# Maturing a Nanobody Against a Charged Helical Surface

Some protein surfaces offer a binder no obvious greasy pocket, only small nonpolar patches fenced in by charge. The target here was such a case: a phage tail assembly chaperone-like domain-containing protein from an unclassified Pseudomonas. The binder was a nanobody. Every structure and every outcome below was computed; nothing was measured.

Target sequence: MPALVDVADQDDERAADEERYWRDTEIESIKWLRERHRDETEQAQKNTLTVDQYKELLAYIQTLRDWPQLEGFPGAEHRPVAPPWIAEHIRSGH

Starting nanobody sequence: QVQLQESGGGLVQPGGSLRLSCAASGSIDDDTLMGWYRQDPGKGRELVALILGDGSAYYAGSVKGRFTISRDNAKNTVYLEMSSLKPEDTAVYYCNANDLDLDLGEERFWGQGTQVTVSS

The predicted pose of the binder on its target:
Amino acid sequence: MPALVDVADQDDERAADEERYWRDTEIESIKWLRERHRDETEQAQKNTLTVDQYKELLAYIQTLRDWPQLEGFPGAEHRPVAPPWIAEHIRSGH
Amino acid sequence: QVQLQESGGGLVQPGGSLRLSCAASGSIDDDTLMGWYRQDPGKGRELVALILGDGSAYYAGSVKGRFTISRDNAKNTVYLEMSSLKPEDTAVYYCNANDLDLDLGEERFWGQGTQVTVSS
């Protein structure tokens, strides 16, 4: 057999790829919330998210972008945790 | 490319204060989200604070009320004012700069880090 890549190293690369895929999918699923907030603000409409929710959303999105460099990567149990209200907005069709 | 230089770290006793600075070279504008992270030895980085283009700020719960982030666009610099420091604040502190647009991909703008040590 050739000089082998450590099996643990292959598992780490696999987990890293999976976590980058999850991160990209998560961002894609929620970025519309940021876009809506910006559109509402520019159109002088009442924002659907509160100021605090918007700040939490931006912090979450930034943490997702940085996930490969954060503590716990690539362990799925250490994924950035979404603000609780995001699931409510997605489920209710907003 | 944006280059970032952190400074202001040091050794302080519990309850002490420090002010970190992050000077950016290159193009930083109001659309750039600036922030501070920290990293304990043997661990990954943890978000500490973010400052939005309008100057409003977000803080991690562990530092809220003790740390203040601010920016001076004329100096192209972001600050982290730290007070009531605790031993658990010991870490290397990194600043970053990122575009708010998700389409720009992964975070790429990090500083070299500055060590903060809170110990008697």

Numbering runs sequentially along each chain, so it follows no antibody scheme.

The target site is mostly helical. R34, R38, K55 and R65 bring positive charge, E56 and D66 bring negative charge, and L58 and A59 supply a modest nonpolar patch, with Y54 and Q62 nearby. A binder must cover the patch while satisfying its polar surroundings. The steps below follow mutations in the binder, each set made on the template, meaning the best design so far.

## Step 1: D31->N, Y58->W, L104->P

These mutations fell in three different loops: CDR1 (31), CDR2 (58) and CDR3 (104). The model could not place the starting nanobody dependably, so what D31, Y58 and L104 touched is unknown.

The predicted affinity conferred by the trio exceeded that of the template, and all three mutations were carried forward. In the new pose, W58 lay against the target's A59, P104 against its I27, and N31 made only slight contact with R38. The broad aromatic face of tryptophan probably suited the small nonpolar surface at A59, but the three changes cannot be separated.

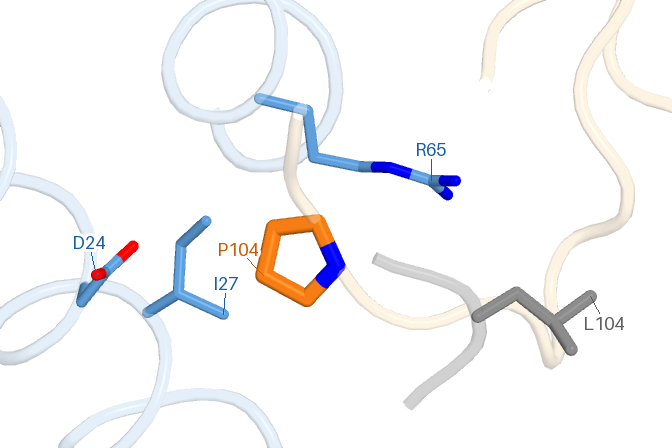
The binder mutation L104->P near target residues D24, I27 and R65, with the old side chain gray, the new one orange, the target's residues blue, and the old binder laid onto the new pose. The close-ups each come from a single predicted structure, whose polar contacts are dashed; the description keeps to bonds found in a majority of the models.

## Step 2: D101->Y, R108->Q

Both positions are in CDR3. In the template, D101 formed a salt bridge with the target's R38, and R108 formed one with D66. The pair therefore exchanged two charged side chains for neutral ones.

In the model, the pair seemed to help binding, and Y101 and Q108 joined the template. Y101 now lay across R34, E35 and R38, while Q108 hydrogen-bonded to Q62 and D66. Elsewhere, L47 reached T63, W58 added K55 and L100 met L58, though L33 lost Q62. A likely reason is that the larger tyrosine covered more of the arginine-rich surface than aspartate could.

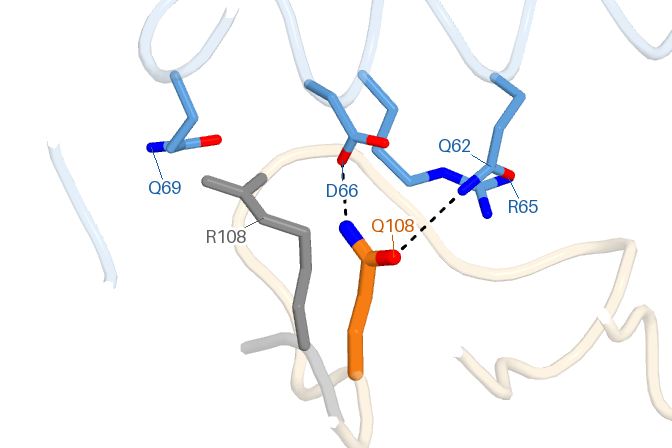
The binder mutation R108->Q beside target residues Q62, R65, D66 and Q69.

## Step 3: N98->L, Q108->Y

Two polar CDR3 residues were replaced here. N98 hydrogen-bonded to the target's Q62 and R65, and Q108 to Q62 and D66.

Predicted affinity class for the pair: compromised, and severely. The template stayed as it was. L98 and Y108 both rested on R65, but the hydrogen bonds were gone, as were the contacts of L47 with T63 and of Y101 with R34. Leucine cannot form side-chain hydrogen bonds, which probably left polar target groups unsatisfied.

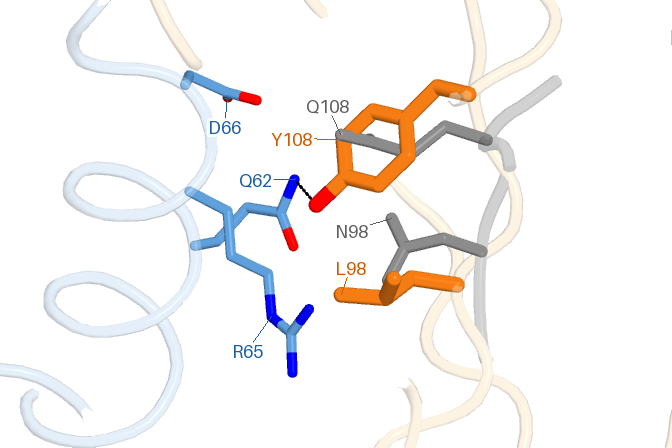
The binder mutations N98->L and Q108->Y near target residues Q62, R65 and D66.

## Step 4: L50->M, L100->F, Y101->L

L50, in CDR2, lay against the target's A59 and Q62. In CDR3, L100 packed on L58 and its backbone hydrogen-bonded to R34 and R65, while Y101 covered R34, E35 and R38.

The combination was expected to weaken the complex with the target, so none of it was kept. M50 held its neighbors and added L58, but F100 moved off L58 onto R34, and L101 packed only on R38, though its backbone hydrogen-bonded to R34. The likeliest cost was the loss of aromatic coverage at 101 and of the leucine-to-leucine contact at 100.

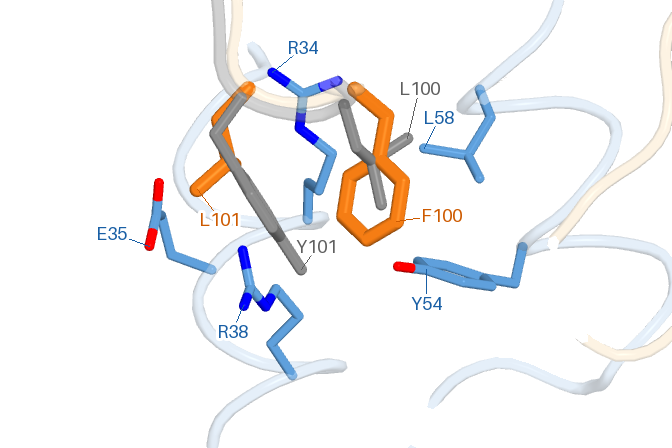
The binder mutations L100->F and Y101->L near target residues R34, E35, R38, Y54 and L58.

## Step 5: L52->Y, N98->R

L52, in CDR2, packed on the target's L58. N98, in CDR3, hydrogen-bonded to Q62 and R65.

Computed binding to the target was greatly diminished by this pair, and the template was unchanged. The model no longer gave a dependable pose, so no new contacts can be read. One plausible inference is that R98 brought positive charge toward the target's R65, where like charges repel.

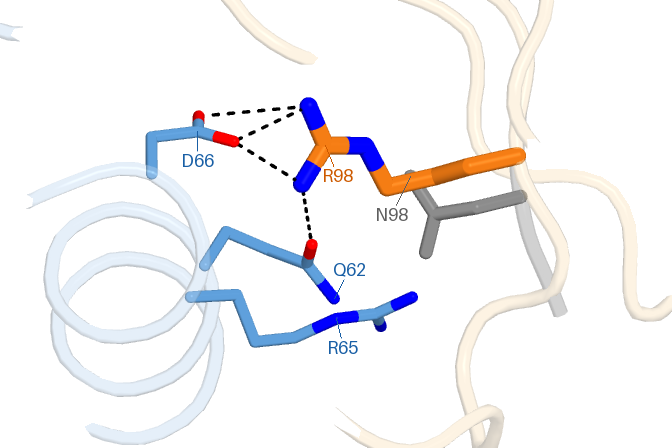
The binder mutation N98->R near target residues Q62, R65 and D66.

## Step 6: W58->T, D103->S

W58, in CDR2, packed on the target's K55 and A59. D103, in CDR3, made only slight contact with K31 and R65.

The predicted affinity conferred by these two mutations trailed far behind that of the template, which was retained. No reliable pose remained. Threonine is much smaller than tryptophan and has no aromatic ring, so lost coverage at 58 is a reasonable suspect, though D103->S came with it.

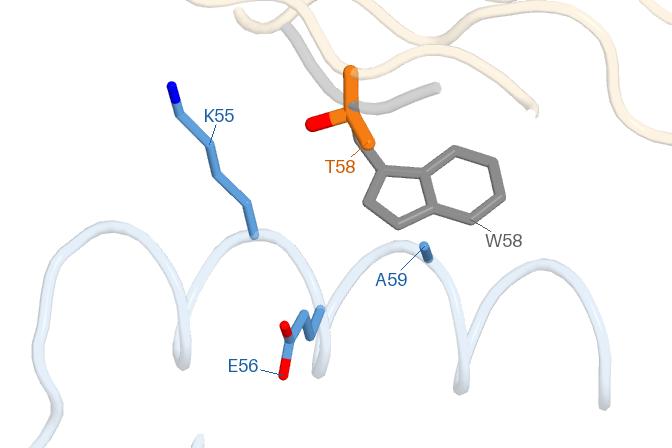
The binder mutation W58->T near target residues K55, E56 and A59.

## Step 7: N31->D, S56->T, Y101->D, Q108->R

This set restored the starting residues at 31, 101 and 108 and added a methyl group at 56 in CDR2. N31 had no steady contact, S56 brushed the target's K55, Y101 covered R34, E35 and R38, and Q108 hydrogen-bonded to Q62 and D66.

Together, the four seemed to hurt binding in the model, and the template was kept. D31 and D101 each formed a salt bridge with R38, R108 formed one with D66, and T56 packed on K55. Yet L100 lost L58, L47 lost T63, and D101 sat near the like-charged E35. The new salt bridges apparently did not repay the lost packing.

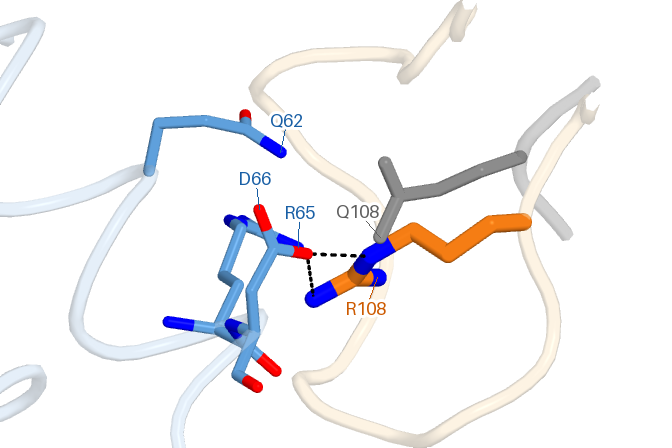
The binder mutation Q108->R near target residues Q62, R65 and D66.

## Step 8: L52->Y, A57->L, N96->T, L102->V

In CDR2, L52 packed on the target's L58, and A57 made a backbone hydrogen bond to K55. In CDR3, N96 barely met Q62, and the backbone of L102 hydrogen-bonded to R65.

Predicted affinity class for the set: strongly compromised. Nothing was carried forward, and the pose could not be trusted. Leucine is bulkier than alanine, which may have crowded position 57, but four simultaneous changes leave the cause open.

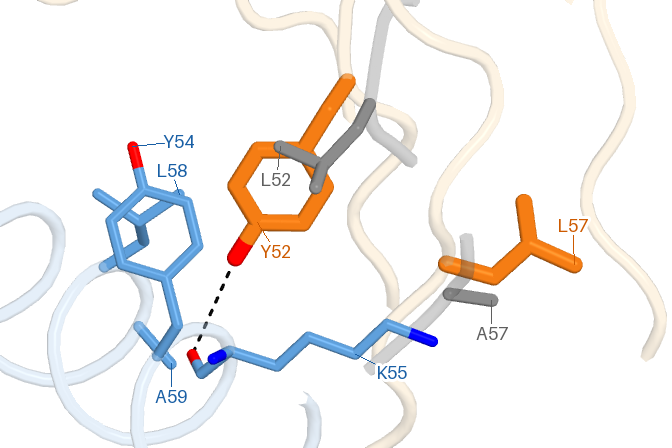
The binder mutations L52->Y and A57->L near target residues Y54, K55, L58 and A59.

## Step 9: A57->I, Y101->T

A57 again contributed its backbone hydrogen bond to the target's K55, and Y101 its broad contact with R34, E35 and R38.

The pair was expected to weaken the complex with the target, and the template stood. I57 merely grazed K55, and T101 had no steady contact. L33 and N98 gained packing on Q62, and L100 on R34, but L100 lost both L58 and its backbone hydrogen bond to R34. Threonine's small side chain probably could not replace tyrosine's coverage.

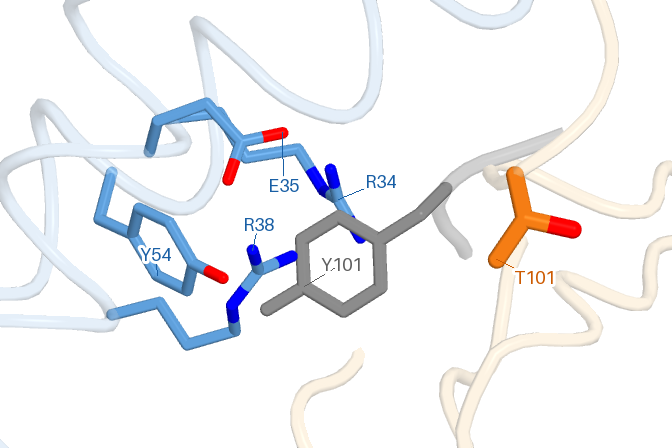
The binder mutation Y101->T near target residues R34, E35, R38 and Y54.

## Step 10: S56->T, N98->G, Y101->D, Q108->R

S56 lightly touched the target's K55. The three CDR3 residues did more: N98 hydrogen-bonded to Q62 and R65, Q108 to Q62 and D66, and Y101 covered R34, E35 and R38.

Computed binding was diminished by this set, which was set aside. T56 packed on K55 and D101 formed a salt bridge with R38, but G98, having no side chain to offer, lost steady contact. R108 lay close to R65, where repulsion between like charges was a probable penalty.

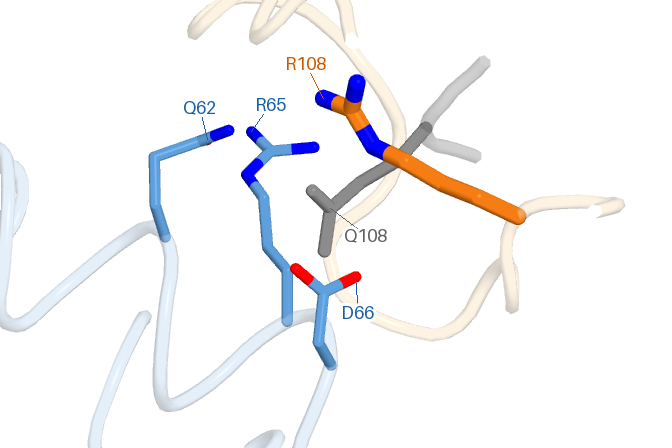
The binder mutation Q108->R near target residues Q62, R65 and D66, with the old binder laid onto the new pose.

## Step 11: L100->M, Q108->N

Both CDR3 mutations were modest in size. L100 packed on the target's L58 while its backbone hydrogen-bonded to R34 and R65; Q108 hydrogen-bonded to Q62 and D66.

The predicted affinity conferred by the pair trailed that of the template, which remained in place. M100 still met L58 but lost the backbone bond to R65, and N108 kept D66 but not Q62. N98 also lost its bond to R65, while L33 gained Q62. Asparagine is shorter than glutamine, which may explain why it satisfied only one partner.

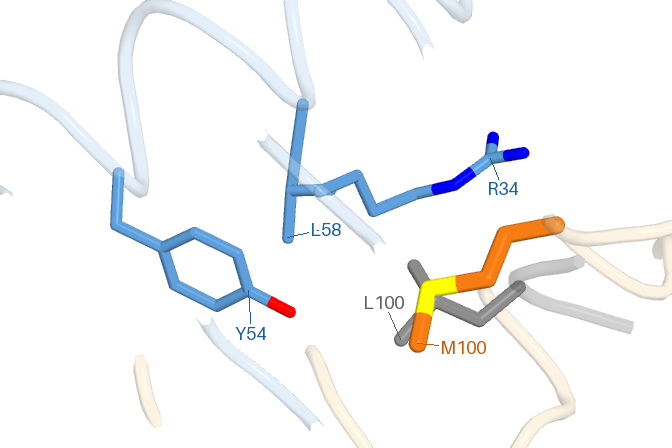
The binder mutation L100->M near target residues R34, Y54 and L58.

## Step 12: N98->T, L102->P, D103->E, E106->D

All four positions are in CDR3. N98 hydrogen-bonded to the target's Q62 and R65, the backbone of L102 hydrogen-bonded to R65, D103 barely met K31 and R65, and E106 had no steady contact.

In the model, the set seemed to help binding, and all four mutations entered the template. T98 kept its hydrogen bond to R65, P102 and D106 touched the target only lightly, and E103 not steadily. L33 gained Q62, L47 gained A59 and W58 gained E56, while K43 lost E71 and P104 lost I27. The mutated residues themselves gained little, so their direct contacts do not explain the result.

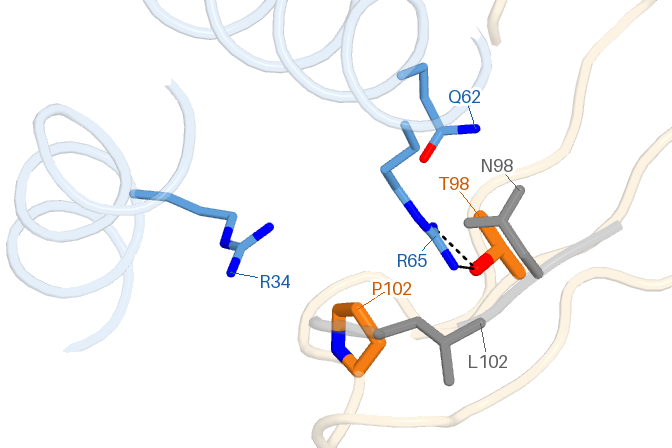
The binder mutations N98->T and L102->P near target residues R34, Q62 and R65.

## Step 13: L52->I, S56->D, T98->I, D99->E

In CDR2, L52 now packed on the target's Y54 and L58, and S56 brushed K55. In CDR3, T98 hydrogen-bonded to R65, which D99 barely touched.

Predicted affinity class for the set: badly compromised. The template was left alone, and no dependable pose emerged. Isoleucine cannot supply the side-chain hydrogen bond that T98 made, a likely contributor among four changes.

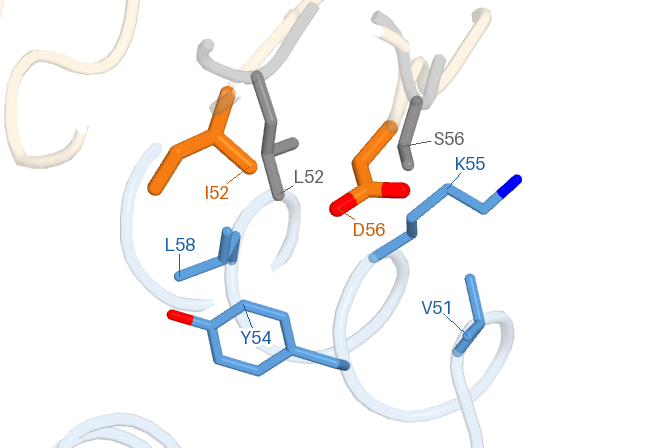
The binder mutations L52->I and S56->D near target residues V51, Y54, K55 and L58.

## Step 14: L52->V, A57->W

Both mutations were in CDR2, where L52 packed on the target's Y54 and L58, and A57 made its backbone hydrogen bond to K55.

The pair was expected to weaken the complex substantially, and the template did not change. V52 only grazed L58, and W57 only grazed K55. W58 lost E56 and Y101 lost its hydrogen bond to Y54, though L100 gained R34. Valine is shorter than leucine, which probably reduced its reach into the nonpolar patch.

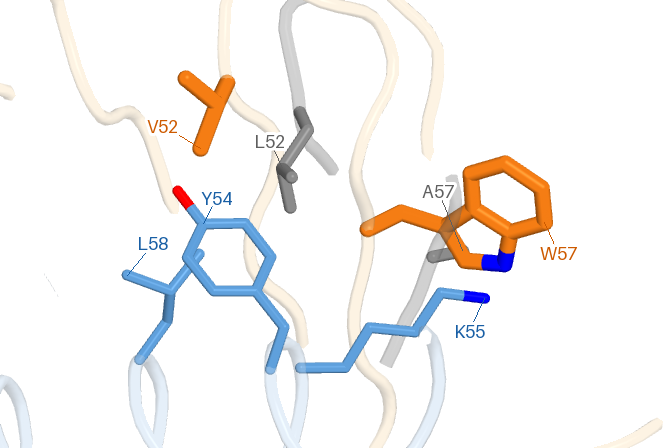
The binder mutations L52->V and A57->W near target residues Y54, K55 and L58.

## Step 15: A57->T, W58->H, T98->F, Y101->D

A57 made its backbone bond to the target's K55, W58 packed on K55, E56 and A59, T98 hydrogen-bonded to R65, and Y101 packed on R34 and R38 while hydrogen-bonding to Y54.

Computed binding was sharply diminished by these four mutations, and none was kept. With no trustworthy pose, the contacts cannot show which mattered most. Histidine's smaller, more polar ring may have been a poor substitute for tryptophan.

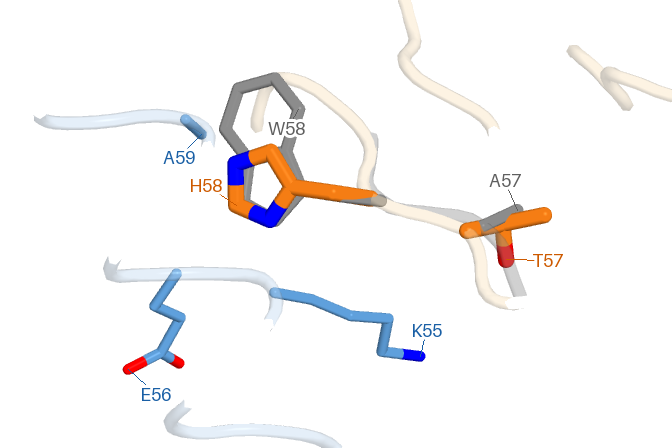
The binder mutations A57->T and W58->H near target residues K55, E56 and A59, with the variant laid onto the earlier design's pose.

## Step 16: T98->N, Y101->D, P102->L, Q108->R

These CDR3 mutations brought back earlier residues. T98 hydrogen-bonded to the target's R65, Y101 packed on R34 and R38 and hydrogen-bonded to Y54, P102 barely touched R34 and R65, and Q108 bonded to Q62 and D66 while packing on R65.

The predicted affinity conferred by the set fell far below that of the template, which was retained. Several contacts looked good: N98 bonded to Q62 and R65, D101 formed salt bridges with R34 and R38, R108 formed one with D66, and the backbone of L102 bonded to R65. P104 also regained I27, and W110 bonded to Q69. However, L33 lost Q62, L47 lost A59 and W58 lost E56. Added charge pairing apparently did not make up for lost packing.

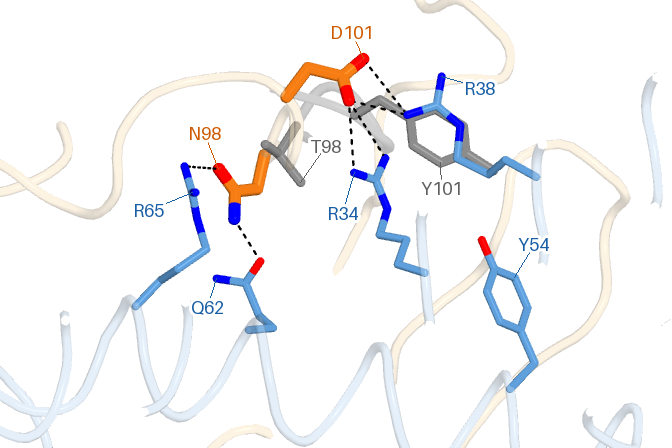
The binder mutations T98->N and Y101->D near target residues R34, R38, Y54, Q62 and R65.

## Step 17: L50->R, S56->N, L100->V

In CDR2, L50 packed on the target's A59 and Q62, and S56 brushed K55. In CDR3, L100 packed on L58.

In the model, the trio seemed to hurt binding badly, so the template was unchanged. The pose was no longer dependable. Placing a charged arginine where leucine had met A59 was probably unfavorable, although L100->V may have contributed too.

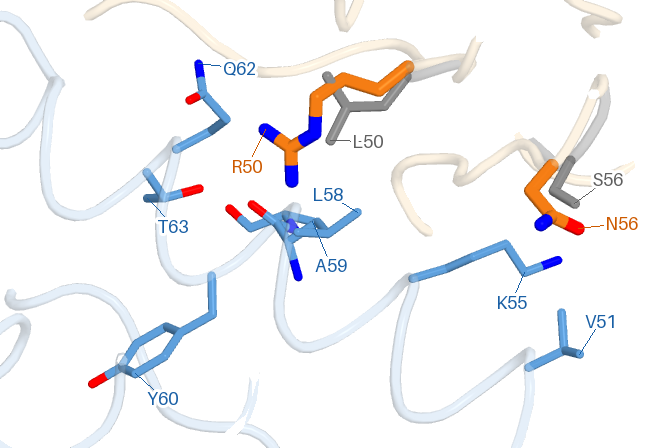
The binder mutations L50->R and S56->N near target residues V51, K55, L58, A59, Y60, Q62 and T63, with the variant laid onto the earlier design's pose.

## The best design

The best design was the template formed at step 12. It carried D31->N, Y58->W, N98->T, D101->Y, L102->P, D103->E, L104->P, E106->D and R108->Q. It was predicted to bind far better than the start, with moderate confidence in its modelled interface.

Final nanobody sequence: QVQLQESGGGLVQPGGSLRLSCAASGSIDDNTLMGWYRQDPGKGRELVALILGDGSAWYAGSVKGRFTISRDNAKNTVYLEMSSLKPEDTAVYYCNATDLYPEPGDEQFWGQGTQVTVSS

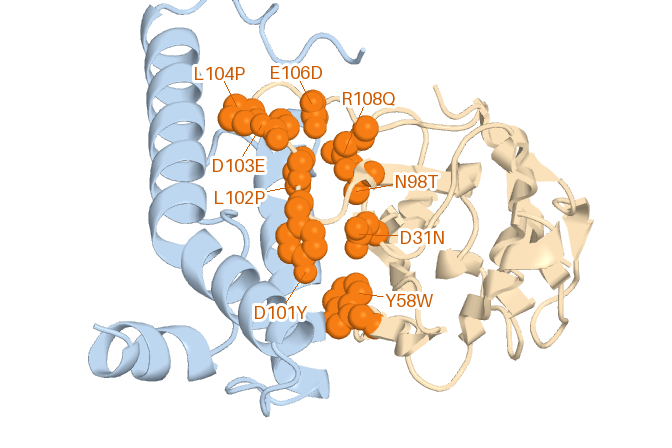
The whole final complex, with the target pale blue, the binder pale orange, and the side chains that differ from the start shown as orange spheres.

## What this target wants from a binder

The predictions favor a nonpolar core. Leucines at 50, 52 and 100 covered the target's Y54, L58, A59 and Q62, and every replacement tried there accompanied a worse prediction. W58 extended that cover over K55, E56 and A59; threonine and histidine fared much worse in its place. Alanine at 57 is the safer choice, since all four larger residues tried there came with losses.

Around this core, the predictions favor neutral polar or aromatic side chains over charged ones. Tyrosine at 101 suited R34, R38 and Y54 better than leucine, threonine or aspartate did, even when aspartate formed salt bridges. Glutamine at 108 could serve both Q62 and D66, whereas arginine, asparagine and tyrosine there all belonged to weaker sets. At 98, a small polar residue looks best: threonine was in the best design, while nonpolar residues, arginine and glycine came with losses.

Framework residues mattered too. Y37 hydrogen-bonded to Q62 and D66, L47 packed on A59, and the backbones of G44 and R45 bonded to E71 and Q69. None of these was varied, so their importance is inferred from contacts alone.

Because mutations always came in groups, these preferences are patterns, not isolated effects. The roles of 31, 56, 102, 103, 104 and 106 remain especially uncertain. The main thing to avoid, on these predictions, is trading snug packing for an extra salt bridge.